The surface this nanobody covers on its target, an HTH arsR-type domain-containing protein from Haloferax sulfurifontis, is formed largely by helices and their neighboring loops. Leucine, methionine and valine side chains lie among charged ones, most of them acidic. All structures and binding effects described here are computed, and none is measured.

Target sequence: MPEHTHGEAIDEVSGTRWEDLLGDGSKPAILLGMLARRHEDLNKTDIAKAADVTRMTVDRNLGDLLDLGVIKPTRKAGNAQMYQFDADSHVGAALLELDRALMLTAVDDEQRE

Starting nanobody: QVQLVESGGGSVQAGGSLRLSCAASGYTYSIRAMAWFRQAPGKGDERVAVILIGDGATNYADSVKGRFTISQDNAKNTVYLQMNSLKPEDTALYYCASVAYVNYRGISYNWGQGTQVTVSS

Structure prediction before any mutation:
């Protein structure tokens, strides 16, 4: 077992299983970021932060995701359009199941030694 | 960033019950899953139970199905492991883990220090 400091939580950071499966890409990053915050709607700046991409990257990719129905517009907050991951859409529901499977895989792969 | 504290371990006779708790604190809003693992003498780690935070989906190791139940307290970032019909083979250090997305390229794992469970025949 790596000598973690006993009596303390040990943080380990590694790549996501989403990235392992799908590789680098702006659309998967946007989808995961919005899926992780799927219970709230987000403006484009929020999406960029959640996905760790630039606002310009969101601007370039959001239209395709809206067309697929995996994200949806919700409301306006002042001048900002808000968006949300659509877990009830065909594609959104499938991605949520994929995320669940990938999360179980991640848990099974990380064991304390 | 995330700290996990286990409690509820101890000694019990075979057939008895124990309830373990794992309280998460710190940067907890991004936690996607919490799990209980155990390490018995002379064995590697075994994932005993996992719960997906939010939707409550659970999964159990075959060795504990029907006897152990993982649950969450929606308000307190706490998960529990109810352990019934305990057997000497359940003797182990039980520890919890959390899994959180940092971003697309990063996942954070956190581990507690563990709580000892000893089951006497």

Numbering runs sequentially along each chain, without an antibody scheme. Each design mutates the current lead, the best binder so far, which is initially the starting nanobody.

## Design 1: Tyr104His

Applied to the current lead, Tyr104His is predicted to disfavor binding. In the binder's CDR3 loop, Tyr104 nestles among target Trp18, Glu19, Pro28, Ala29 and Leu32 and hydrogen-bonds to the backbone of target Gly23. Histidine cannot be placed reliably, but its smaller, more polar ring probably fills this site less well.

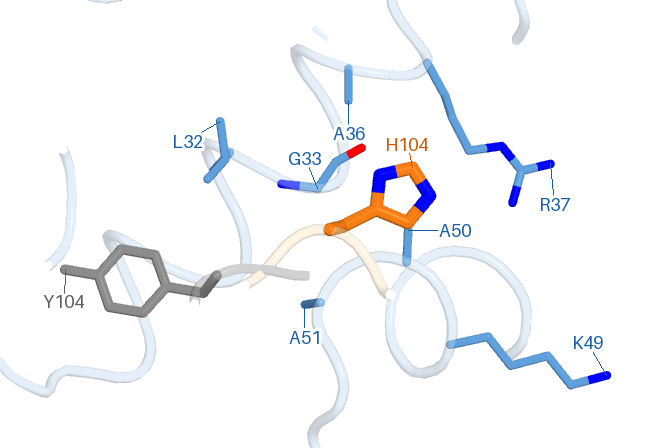
Tyr104His laid onto the earlier pose, with the old side chain gray, the new one orange, and target residues including Leu32, Ala36 and Ala50 blue. Each close-up shows one of several predicted models, with close polar atoms joined by dashes; the discussion ignores those that don't recur across predictions.

## Design 2: Tyr104Arg

The Tyr104Arg variant is expected to bind less tightly than the current lead. Arginine could in principle pair with nearby target acids, but its modelled position is uncertain. A flexible, charged chain seems a poor substitute for the tyrosine ring in this largely nonpolar site.

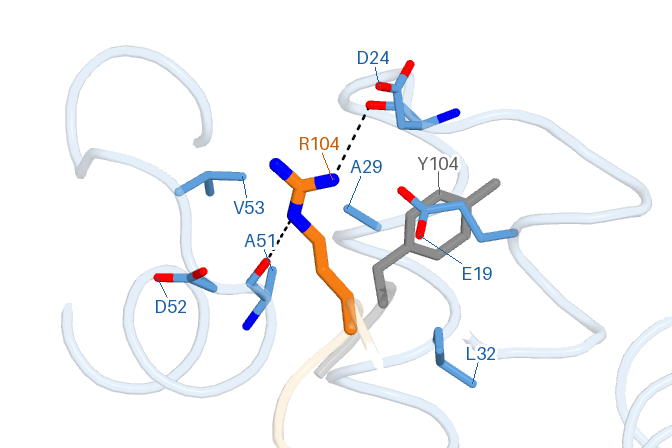
Tyr104Arg with target Glu19, Asp24 and Leu32.

## Design 3: Ser108Ile

I read Ser108Ile as a predicted non-event for binding. This CDR3 serine has no stable target contact, whereas isoleucine touches target Asp11, and binder Asn103 gains a hydrogen bond to target Asp52. The added contacts bring no evident benefit, so serine stays.

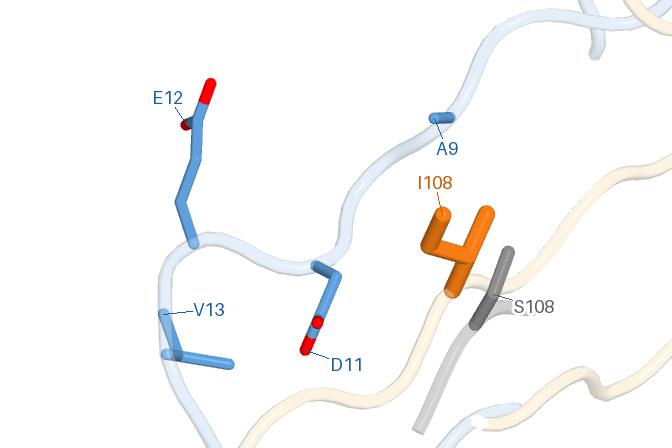
Ser108Ile with target Asp11, Glu12 and Val13.

## Design 4: Asp55Lys

In the current lead, Asp55Lys strongly disfavors computed binding. Asp55, in CDR2, forms a salt bridge with target Arg100. The variant's geometry is uncertain, but reversing the charge presumably turns that attraction into repulsion.

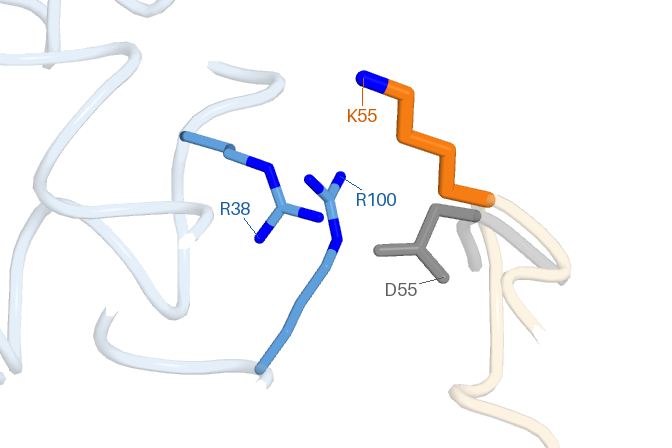
Asp55Lys with target Arg38 and Arg100.

## Design 5: Leu52Tyr

The Leu52Tyr variant is predicted to bind about as tightly as the current lead. Either CDR2 side chain rests against target Arg100 and Met103. Other changes may offset one another: binder Tyr101 gains a hydrogen bond to target Trp18, for example, while binder Val50 loses target Val107. Leucine is retained.

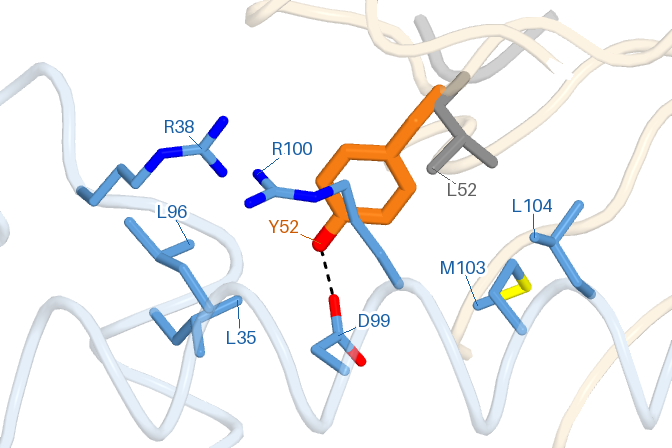
Leu52Tyr with target Arg100, Met103 and Leu104.

## Design 6: Tyr101Glu

As I see it, Tyr101Glu is a loss for predicted binding. Tyr101, in CDR3, lies against target Thr16, Leu32 and Met103. Glutamate has no dependable placement, and it likely sacrifices that packing while bringing a charge to a hydrophobic patch.

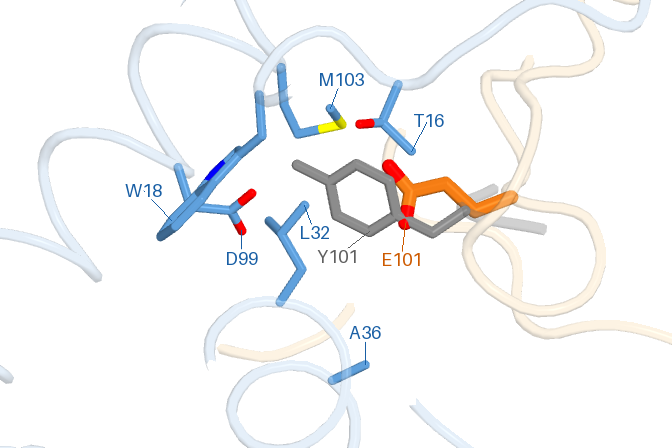
Tyr101Glu with target Thr16, Leu32, Asp99 and Met103.

## Design 7: Tyr101Arg and Tyr104Ala

Applied together, Tyr101Arg and Tyr104Ala are predicted to disfavor binding strongly. Both CDR3 rings that meet target Leu32 are removed, and the resulting arrangement is unclear. Lost aromatic packing is a plausible cause, though neither mutation's share can be separated.

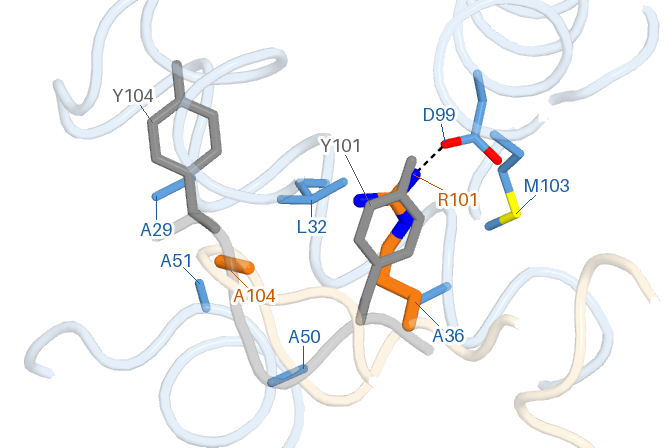
Tyr101Arg and Tyr104Ala with target Ala29, Leu32 and Met103.

## Design 8: Ala33Trp and Tyr104Val

The variant carrying Ala33Trp and Tyr104Val is expected to bind far less tightly than the current lead. Ala33, in CDR1, already touches target Met103, so tryptophan may crowd it, while valine lacks the reach and hydroxyl of Tyr104. Neither replacement is positioned with confidence, and either or both could be responsible.

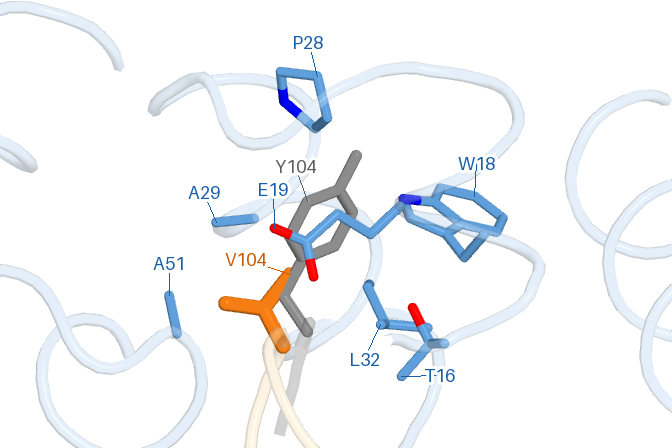
Tyr104Val with target Trp18, Pro28 and Leu32.

## Design 9: Asn110Ile

To my eye, Asn110Ile leaves computed binding essentially unchanged. Neither side chain at this CDR3 position consistently reaches the target. Binder Trp111 loses contact with target Arg112 at no apparent cost, and the mutation is not kept.

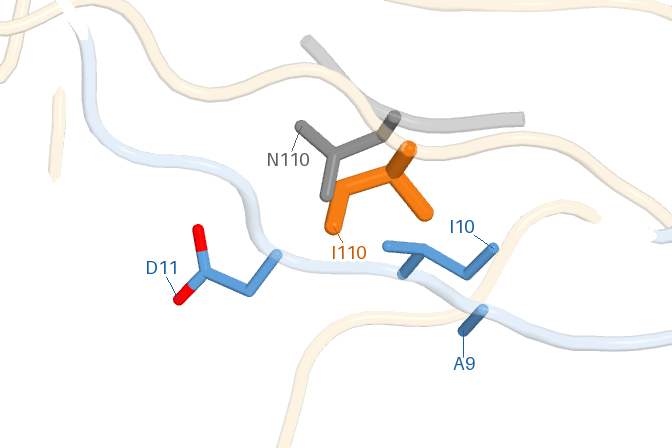
Asn110Ile with target Ala9, Ile10 and Asp11.

## Design 10: Ala35Val and Tyr101Lys

Introduced into the current lead, Ala35Val and Tyr101Lys sharply disfavor modelled binding. Ala35, in CDR1, only grazes target Val107, whereas Tyr101 spans target Leu32 and Met103. Losing the ring may hurt, as it seems to with glutamate, but the structure is uncertain and valine could contribute too.

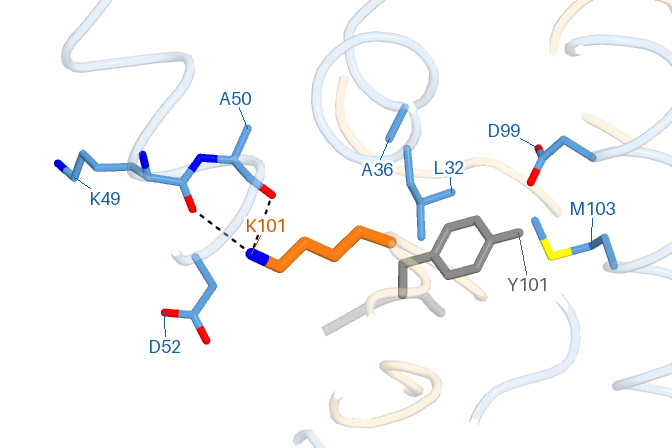
Tyr101Lys with target Leu32, Asp99 and Met103.

## Design 11: Tyr109Phe

The Tyr109Phe variant is predicted to bind far more tightly than the current lead, and replaces it. Tyrosine at this CDR3 position contacts target Glu110. Phenylalanine keeps that contact and adds target Val107, which binder Val99 no longer touches. Shedding the hydroxyl may let the ring settle against nonpolar surface without burying a polar group.

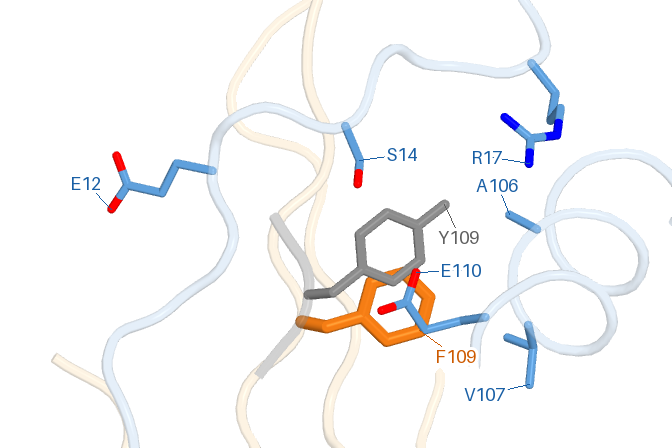
Tyr109Phe with target Ala106, Val107 and Glu110.

## Design 12: Tyr29Pro

I take Tyr29Pro to be neutral for predicted binding. This CDR1 position makes no lasting target contact before or after, which may explain why such a drastic substitution is tolerated. It is not carried forward.

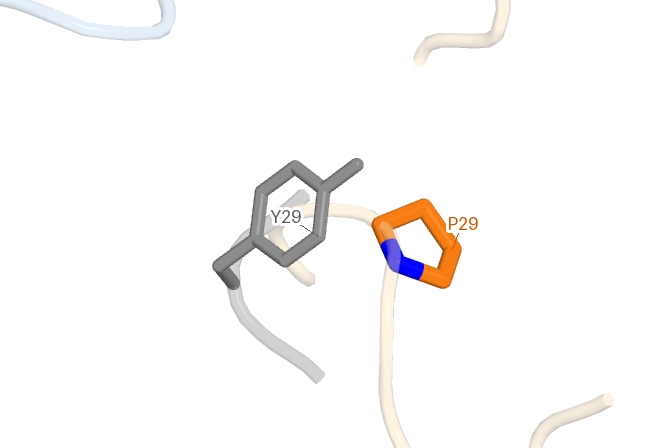
Tyr29Pro, with the old binder laid onto the new pose and no target residue near enough to draw.

## Design 13: Ala100Ser

Applied to the current lead, Ala100Ser is computed to disfavor binding. Neither residue at this CDR3 position steadily engages the target, so the contacts do not explain the loss.

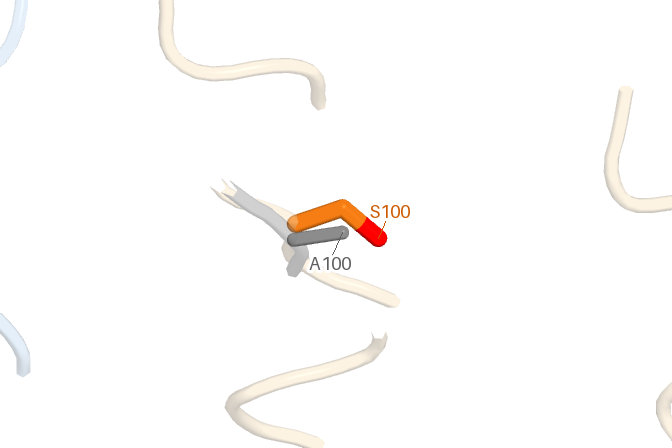
Ala100Ser, with no target residue close enough to show.

## Design 14: Leu52Tyr with Phe109 present

This time, the Leu52Tyr variant is expected to bind less tightly than the current lead. Tyrosine keeps its contacts with target Arg100 and Met103 and adds a hydrogen bond to the Arg100 backbone. Binder Asp55 gains a salt bridge to target Arg38, while binder Val50 again loses target Val107. The contacts do not readily explain the decline, but a mutation that is neutral in one background can evidently cost in another.

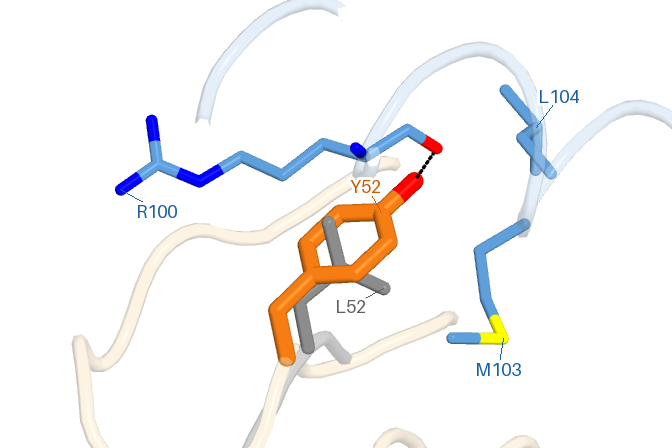
Leu52Tyr beside target Arg100, Met103 and Leu104.

## Design 15: Ala100Trp and Gly106Lys

The way I see it, Ala100Trp with Gly106Lys is a predicted gain for binding, and both CDR3 mutations join the current lead. Tryptophan brushes target Asp11, where alanine had no steady partner. Lysine lies against target Val13, where glycine only skimmed target Ser14 through Thr16.

Binder Phe109 also gains a backbone-to-backbone hydrogen bond with target Glu12, and binder Tyr101 adds contacts with target Trp18 and Ala36. The loop may sit better along the target's strand, but neither mutation can be credited alone.

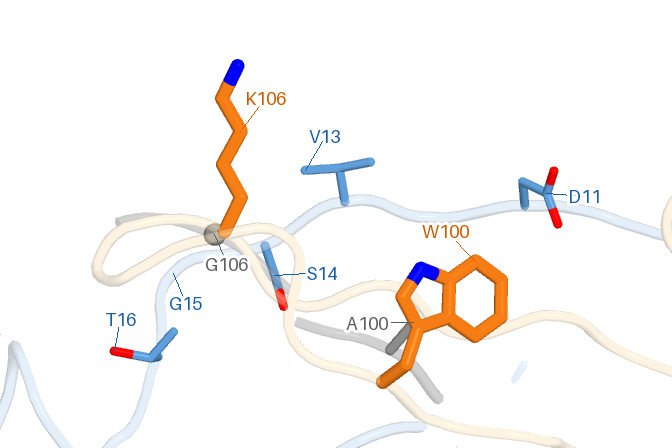
Ala100Trp and Gly106Lys with target Asp11, Val13 and Ser14.

## Design 16: Phe109Leu

In the current lead, Phe109Leu is predicted to disfavor binding strongly. Leucine keeps the backbone bond to target Glu12 and the contact with target Glu110, but loses target Val107. Elsewhere, the binder's framework gains contacts with target Gln111, while binder Tyr95, Tyr101 and Asn103 each lose packing. Hydrophobicity alone seems insufficient here, and the ring's reach and flat shape probably matter.

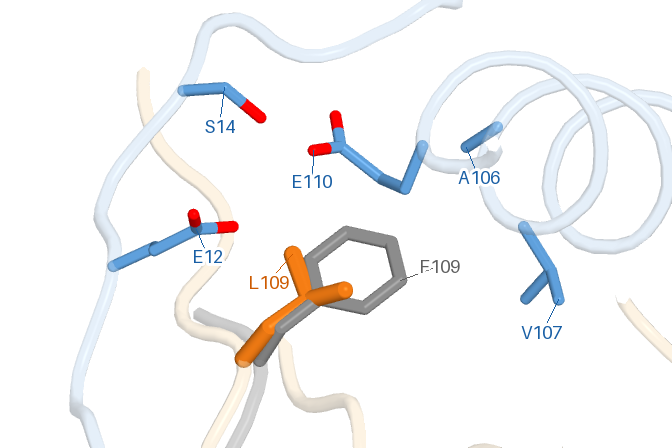
Phe109Leu with target Glu12, Val107 and Glu110.

## What the predictions favor

The best binder overall is design 15, which carries Ala100Trp, Gly106Lys and Tyr109Phe. It is predicted to bind far better than the starting nanobody, and its interface is modelled with confidence.

Final nanobody: QVQLVESGGGSVQAGGSLRLSCAASGYTYSIRAMAWFRQAPGKGDERVAVILIGDGATNYADSVKGRFTISQDNAKNTVYLQMNSLKPEDTALYYCASVWYVNYRKISFNWGQGTQVTVSS

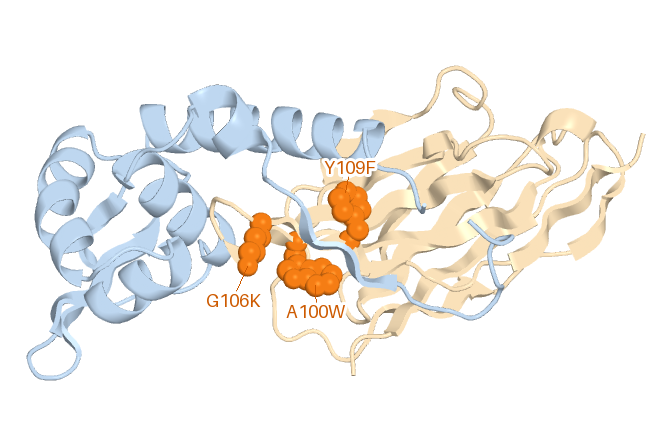
The whole final complex, with the target pale blue, the binder pale orange, and side chains that differ from the start as orange spheres.

The predictions favor aromatic CDR3 side chains over the target's nonpolar patches: tyrosine at 101 against target Leu32 and Met103, tyrosine at 104 beside target Trp18 and Pro28, and phenylalanine at 109 against target Val107. They also favor Trp100 and Lys106 as a pair, in a loop whose backbone bonds to target Glu12 and Ser14.

Around this core, the modelled interface matches charges. Binder Asp55 faces target Arg100 and is best kept acidic. Binder Arg32, Arg47 and Arg105 meet target acids, although no design tests them. Leucine remains the safer choice at binder position 52.

The substitutions to avoid, on these predictions, are charged or smaller replacements for Tyr101 and Tyr104, lysine at 55, serine at 100, and leucine or a return to tyrosine at 109. The mutations tried at binder positions 29, 108 and 110 offer no computed advantage.